Target, a zinc-finger domain-containing protein from an unclassified Sphingomonas: MKRTIRHRCGHLQHHDIFTFTAADQTRTELRLERQRCADCMATARAEQAAADRAAIAGYALPPLTGSARQVAWADTIRTERLAKLVRSHPARIAGLAAQVDAKWWIDHRRTPDDALMQSTLSVA

Starting design, a 90-residue minibinder: GLEELLDMLVDTLKQLFFQFPAKYKVYPVYSLNGKLRVLVVKEEEVSKLYSPDDSYTDPGIYAFELKLPEDFEKAFNEIYKIVEEEAKKQ

Backbone model:
Amino acid sequence: MKRTIRHRCGHLQHHDIFTFTAADQTRTELRLERQRCADCMATARAEQAAADRAAIAGYALPPLTGSARQVAWADTIRTERLAKLVRSHPARIAGLAAQVDAKWWIDHRRTPDDALMQSTLSVA
Amino acid sequence: GLEELLDMLVDTLKQLFFQFPAKYKVYPVYSLNGKLRVLVVKEEEVSKLYSPDDSYTDPGIYAFELKLPEDFEKAFNEIYKIVEEEAKKQ
């Protein structure tokens, strides 16, 4: 069923929604309404990526390894995580950036900052 | 809670499908017993869906019961492996 959803950003988008029950239809529509539309999300991601890149521009980051698609996503994740930490833990940036396995960054995308930094302390 | 974890899973799967151009749909559903599930379904397989409780075995239809926090990460990892393997065959 095609539905017009007014997203959190105020923009309208058409969605082709499939659900088994009226209750699931209602839950799905409410979930979409709580989100920004696809265009606003894309713009926000691009702006955040540029800001994150600028925040760590002074660091030489070793190239990531993995498939091209893994590397593209992991580069975004690594850049975001380092940009968040650069003001509070500038001495840890080089050690964290030395993790070049793209899949590792994807797997650790939600690891808390403290745990993430601890994962590099065990190198002895 | 579970609703926040569900929102995070749906968003992360959408990011995965953007990075790996896989045409999947994500359907959070409640079973008839009130258990939370997520159906991750190839676009061309959506017409085969007819029950929130079915144990689908078709390639391209994946169902996960989401009861504990670890169930959400397990669901993502399983879909990631499937999408990654599909990308290698192209």

The target site has two aromatic patches: Trp73, bordered by Arg69, Gln70, Arg109 and Arg110, and a loop carrying Phe18 and Phe20. Every structure here is computed rather than measured, as is every gain, loss or unchanged result. Substitutions are always in the binder, and the starting design is the first lead.

Binder Asn77 only grazes target Asp107. Is the effect of p.Asn77Val on affinity positive, negative, or null?

Prediction: Negative. The mutant cannot be placed reliably on the target. So faint a contact explains little, though valine's branched side chain may suit the third helix poorly.

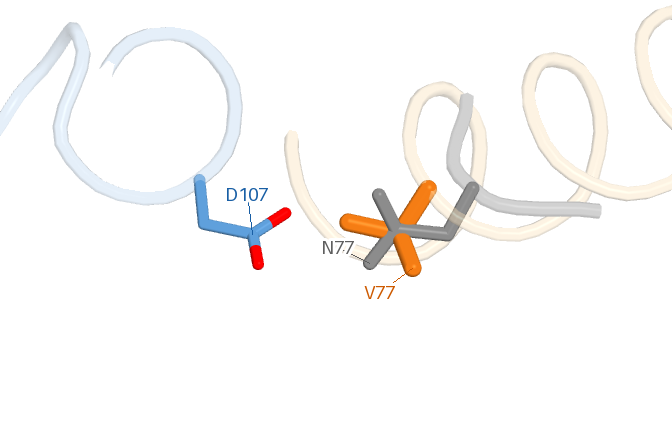
The p.Asn77Val substitution with target Asp107, showing the old side chain in gray, the new in orange and the target in blue. The close-ups each come from a single predicted structure, whose polar contacts are dashed; the discussion ignores those that don't recur across predictions.

In the binder's first helix, Leu16 rests on target Trp73 and Phe20 on target Arg69. After p.Leu16Met and p.Phe20Ser, how well does this design bind?

Prediction: Probably less well than before. No dependable complex emerges. Serine plausibly offers too little packing surface, but the two effects cannot be separated.

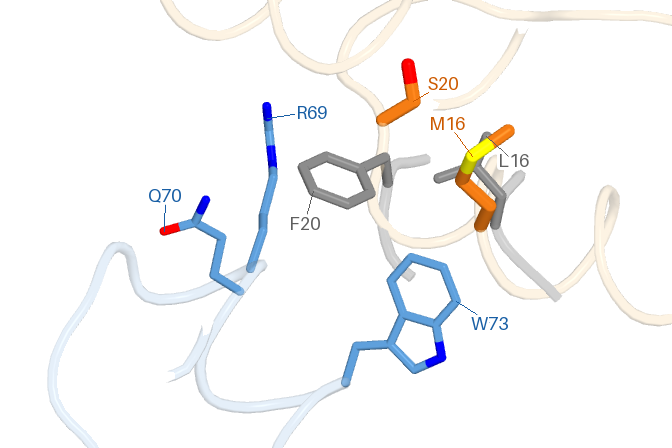
The p.Leu16Met and p.Phe20Ser substitutions with target Arg69, Gln70 and Trp73.

Binder Ser51, in a loop, brushes target Phe20, while Tyr80 in the third helix hydrogen-bonds to target Gln70 and lies against target Trp73 and Lys103. Does combining p.Ser51Phe and p.Tyr80Asn raise, lower, or preserve binding?

Prediction: Lowers it greatly. The binding geometry becomes uncertain. Asparagine is probably too short to replace tyrosine's contacts, and the bulkier loop may also interfere.

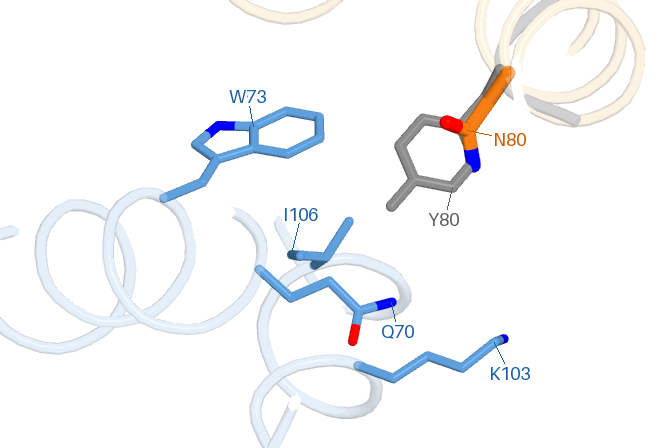
The p.Tyr80Asn substitution with target Gln70, Trp73, Lys103 and Ile106.

Binder loop residue Pro21 touches target Arg69, and Leu39 in the second strand touches target Phe20. Do p.Pro21Glu and p.Leu39Phe weaken binding?

Prediction: No, they strengthen it greatly, and this mutant becomes the current lead. Glu21 adds a salt bridge to target Arg69, while Phe39 keeps the contact with target Phe20. Charge pairing and aromatic packing could each help, but neither is isolated here.

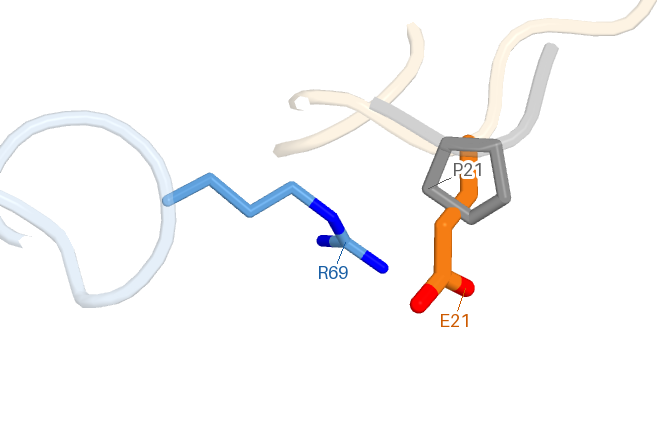
The p.Pro21Glu substitution with target Arg69.

Along the binder's first helix, Asp7 meets target Arg31 and Phe20 meets target Arg69. Does a mutant with p.Asp7Thr and p.Phe20Leu outperform the current lead?

Prediction: No, it falls far short. With no trustworthy pose to inspect, the lost negative charge and the lost ring both remain possible causes.

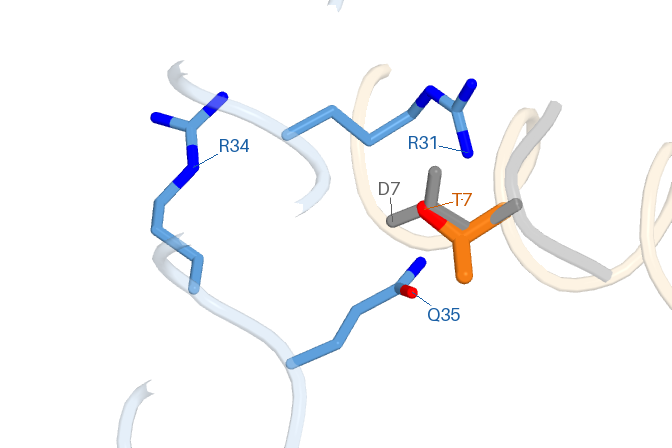
The p.Asp7Thr substitution with target Arg31, Arg34 and Gln35.

Binder Gln19, in the same helix, lies against target Trp73. Is p.Gln19Phe tolerated without loss of affinity?

Prediction: Yes, and affinity even improves, so it joins the current lead. Phe19 contacts target Ala72, Trp73 and Thr76. A ring probably covers this largely nonpolar surface better than a polar amide does.

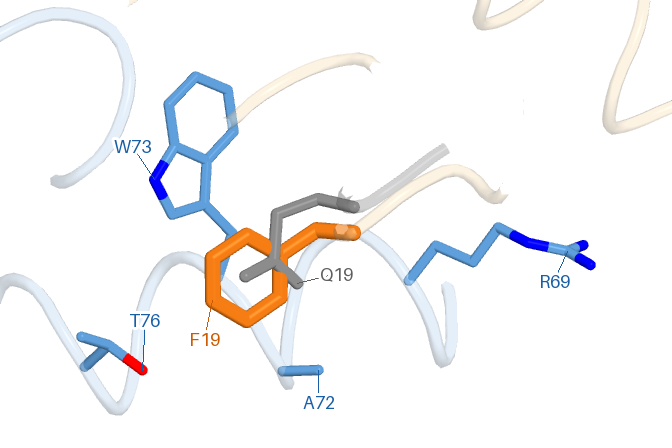
The p.Gln19Phe substitution with target Arg69, Ala72, Trp73 and Thr76.

Binder Thr12 in the first helix touches target Trp73 and Arg109, while Ser31 in the first strand has no lasting partner. Is the effect of p.Thr12Asp with p.Ser31Asp positive, negative, or null?

Prediction: Positive, and both are carried forward. Asp12 forms salt bridges with target Arg109 and Arg110, binder Asp11 also pairs with target Arg110, and Asp31 touches target Phe20. Matching the arginines with acids is a plausible explanation, although either substitution could contribute.

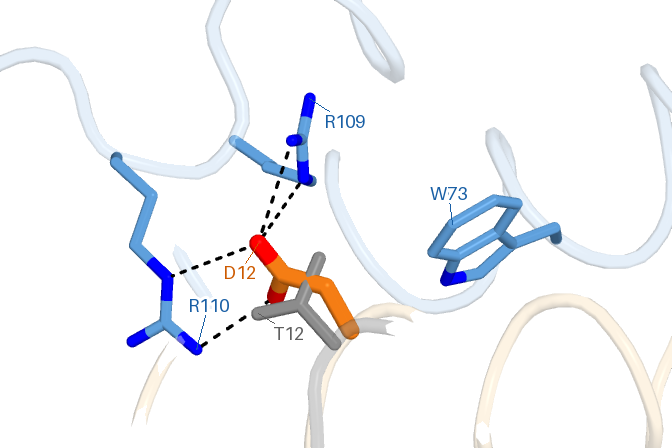
The p.Thr12Asp substitution with target Trp73, Arg109 and Arg110.

Binder Leu16 and third-helix Phe76 both contact target Trp73, and Phe76 also reaches target Arg109. After p.Leu16Trp and p.Phe76Gln, how well does this design bind?

Prediction: Probably far less well than before. Trp16 still meets target Trp73, but Gln76 trades the old packing for a hydrogen bond to target Arg110. That may be a poor exchange, and tryptophan may add crowding.

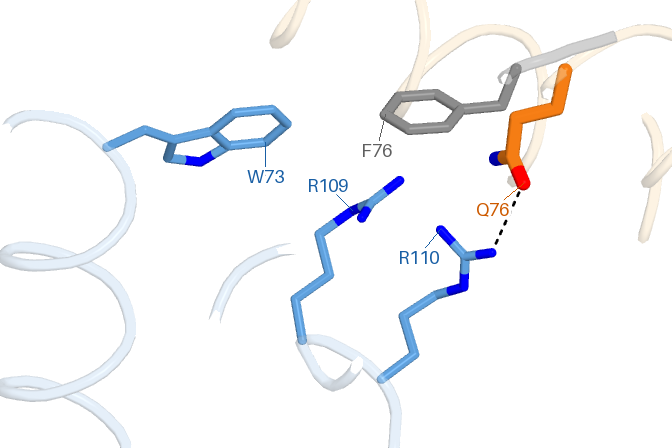
The p.Phe76Gln substitution with target Trp73, Arg109 and Arg110.

Binder loop residue Asp54 has no regular target contact, and Ala87 in the third helix just reaches target Arg69. Do p.Asp54Phe and p.Ala87Asp raise, lower, or preserve binding?

Prediction: They preserve it, and the current lead stays. Phe54 finds no partner, while Asp87 forms a salt bridge with target Arg69. Binder Glu21 already pairs with that arginine, so another acid may add little.

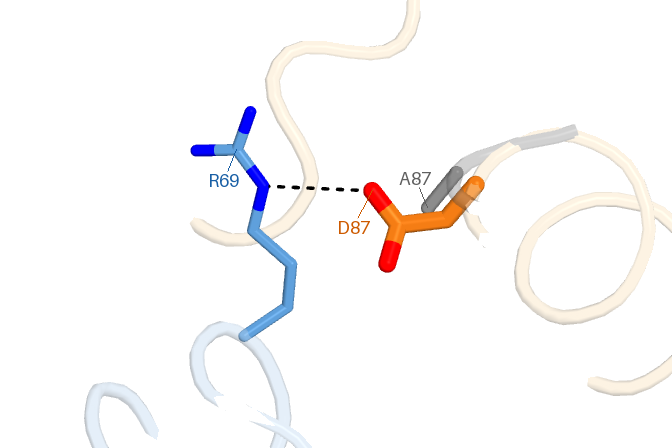
The p.Ala87Asp substitution with target Arg69.

Binder Phe39 now sits against target Phe18 and Phe20. Does p.Phe39Ile weaken binding?

Prediction: No, binding looks unaffected. Ile39 touches both rings, suggesting that an aliphatic side chain suffices here. The current lead keeps Phe39.

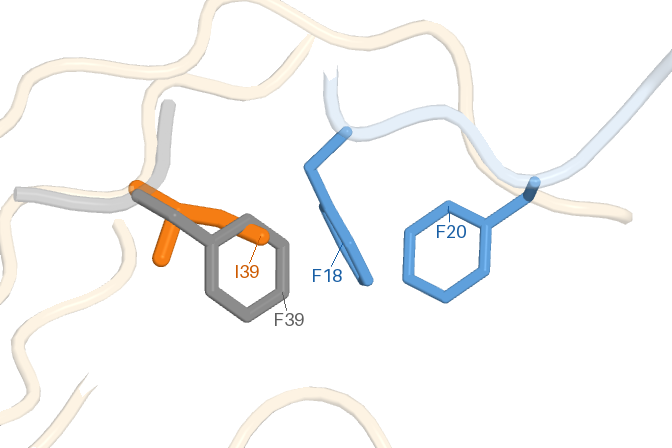
The p.Phe39Ile substitution with target Phe18 and Phe20.

Take binder Phe39 on those same rings again, together with Ala87 near target Arg69. Does a mutant with p.Phe39Leu and p.Ala87Asp outperform the current lead?

Prediction: No, they perform alike. Leu39 retains only target Phe18, and Asp87 pairs with target Arg69. The effects may be small or may cancel.

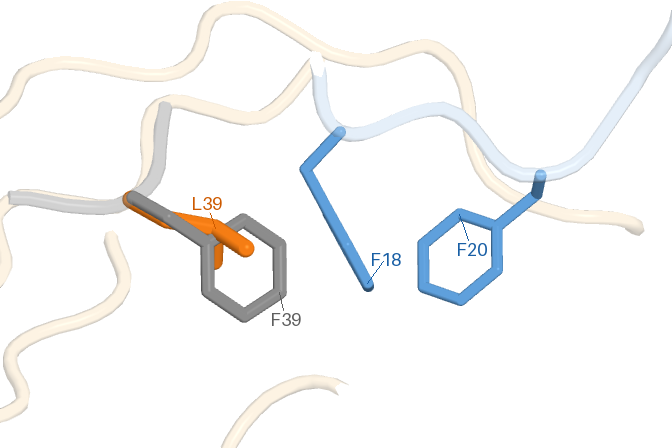
The p.Phe39Leu substitution with target Phe18 and Phe20.

Unlike Phe39, binder Glu45 in the second helix has no persistent target contact. Is p.Phe39Leu with p.Glu45Gln tolerated without loss of affinity?

Prediction: Yes, with affinity about unchanged, and neither is kept. Leu39 again touches only target Phe18, and Gln45 stays unengaged. A ring at position 39 seems dispensable in this background.

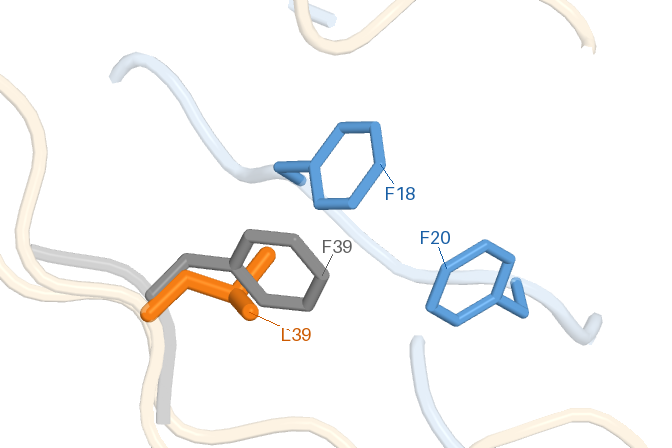
Target Phe18 and Phe20 with the p.Phe39Leu substitution.

In the binder's first strand, Pro28 skims target Phe18, Asp24, Thr28 and Arg31. Binder Tyr30 rests on target Asp24 and Arg27, with a backbone hydrogen bond to the former. Is the effect of p.Pro28Ile with p.Tyr30Glu positive, negative, or null?

Prediction: Negative. Ile28 makes no lasting contact. Glu30 keeps the backbone bond and pairs with target Arg27, but sits near negatively charged target Asp24. Repulsion or a reshaped strand could be responsible.

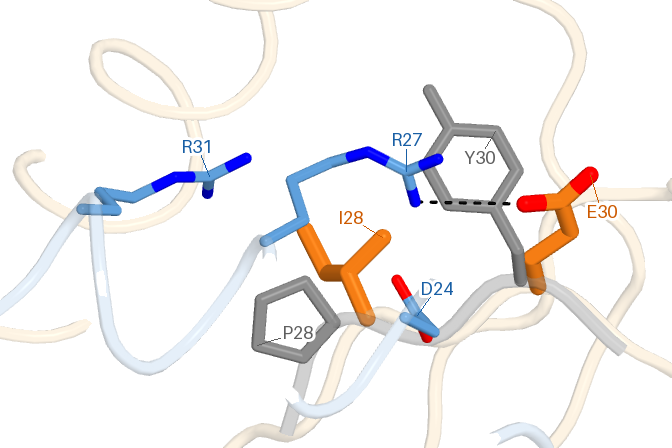
The p.Tyr30Glu and p.Pro28Ile substitutions with target Asp24, Arg27 and Arg31.

Binder Phe20 contacts target Arg69 and Gln70, with a backbone hydrogen bond to the arginine. Binder Tyr50, in the second helix, touches target Phe18 and hydrogen-bonds to target Asp16 and the backbone of target Met1. After p.Phe20Leu and p.Tyr50Lys, how well does this design bind?

Prediction: Probably far less well. Leu20 keeps only the packing against target Arg69, and Lys50 merely grazes target Phe20. Loosening both patches together likely explains the drop.

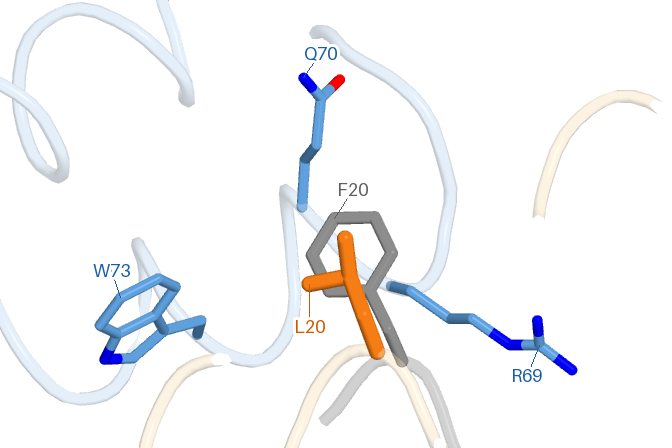
The p.Phe20Leu substitution with target Arg69, Gln70 and Trp73.

In the binder's first helix, Met8 meets target Arg110 through packing and a backbone hydrogen bond, while Leu16 touches target Trp73. Do p.Met8Ser and p.Leu16Phe raise, lower, or preserve binding?

Prediction: They preserve it, leaving the current lead unchanged. Ser8 loses the packing but retains the backbone bond, and Phe16 still meets target Trp73, which apparently suffices.

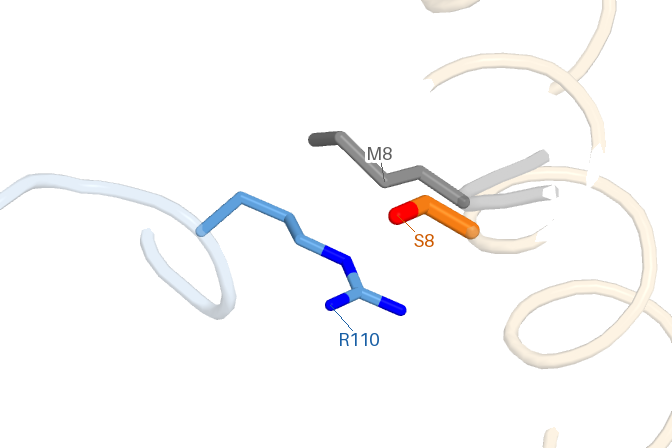
The p.Met8Ser substitution with target Arg110.

Binder Glu21 pairs with target Arg69, and Tyr30 lies against target Asp24 and Arg27. Do p.Glu21Gly and p.Tyr30Arg weaken binding?

Prediction: No, binding looks unaffected, and neither is kept. Gly21 loses the salt bridge, while Arg30 holds on to target Asp24 but approaches the like charge of target Arg27. These contacts do not explain the tolerance.

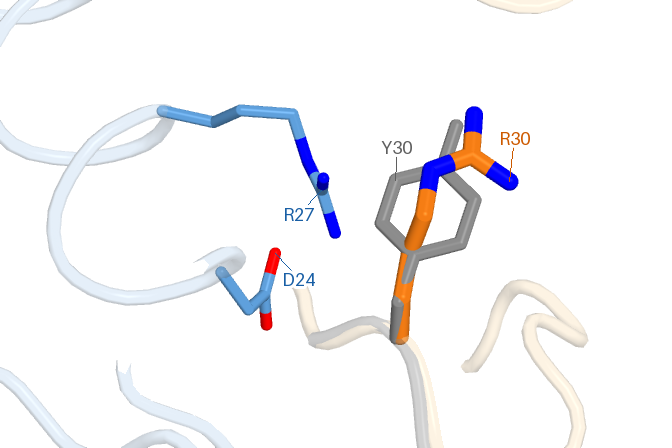
The p.Tyr30Arg substitution with target Asp24 and Arg27.

Binder Leu16 leans on target Trp73, and binder Phe20 on target Arg69 and Gln70. Does a mutant with p.Leu16Tyr and p.Phe20Lys outperform the current lead?

Prediction: No, it underperforms by a wide margin. Tyr16 keeps its contact, but Lys20 scarcely reaches target Arg69, and binder Glu84 loses its hydrogen bond to target Gln70. Replacing a ring with a positive charge beside arginine is a likely cause, though Tyr16 may contribute.

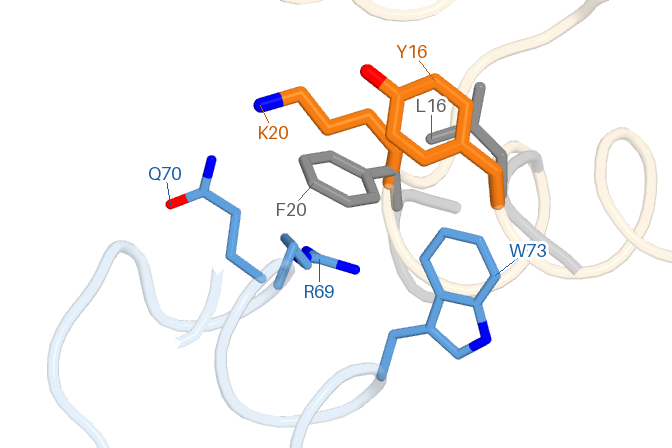
The p.Phe20Lys and p.Leu16Tyr substitutions with target Arg69, Gln70 and Trp73.

The best design carries p.Thr12Asp, p.Gln19Phe, p.Pro21Glu, p.Ser31Asp and p.Leu39Phe. Its interface is confidently modelled, and it is predicted to bind far better than the start.

Final sequence: GLEELLDMLVDDLKQLFFFFEAKYKVYPVYDLNGKLRVFVVKEEEVSKLYSPDDSYTDPGIYAFELKLPEDFEKAFNEIYKIVEEEAKKQ

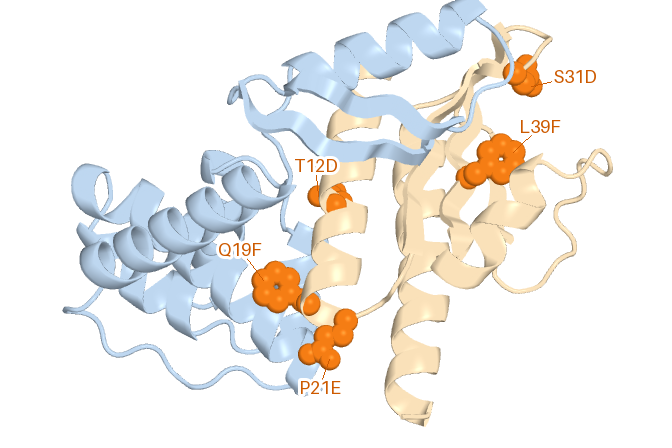
The final complex, with the target pale blue, the binder pale orange and side chains that differ from the start as orange spheres.

The predictions favor hydrophobic cover around target Trp73, supplied by binder Leu16, Phe19, Phe20, Phe76 and Tyr80, with only the benefit of Phe19 isolated. They also favor acids at binder positions 11, 12 and 73, facing target Arg109 and Arg110. Against target Phe18 and Phe20, binder Tyr27, Val29, Leu49 and Tyr50 provide packing, and position 39 accepts phenylalanine, isoleucine or leucine. Binder Glu21 and Phe39 arrive together with a large predicted gain, yet each later appears replaceable.

The predictions argue against replacing binder Phe20, Tyr50, Phe76 or Tyr80 with nonaromatic residues, although all that evidence comes from paired substitutions. They also disfavor valine at binder position 77 and the combination of Ile28 with Glu30, and they show no reward for a second acid beside target Arg69.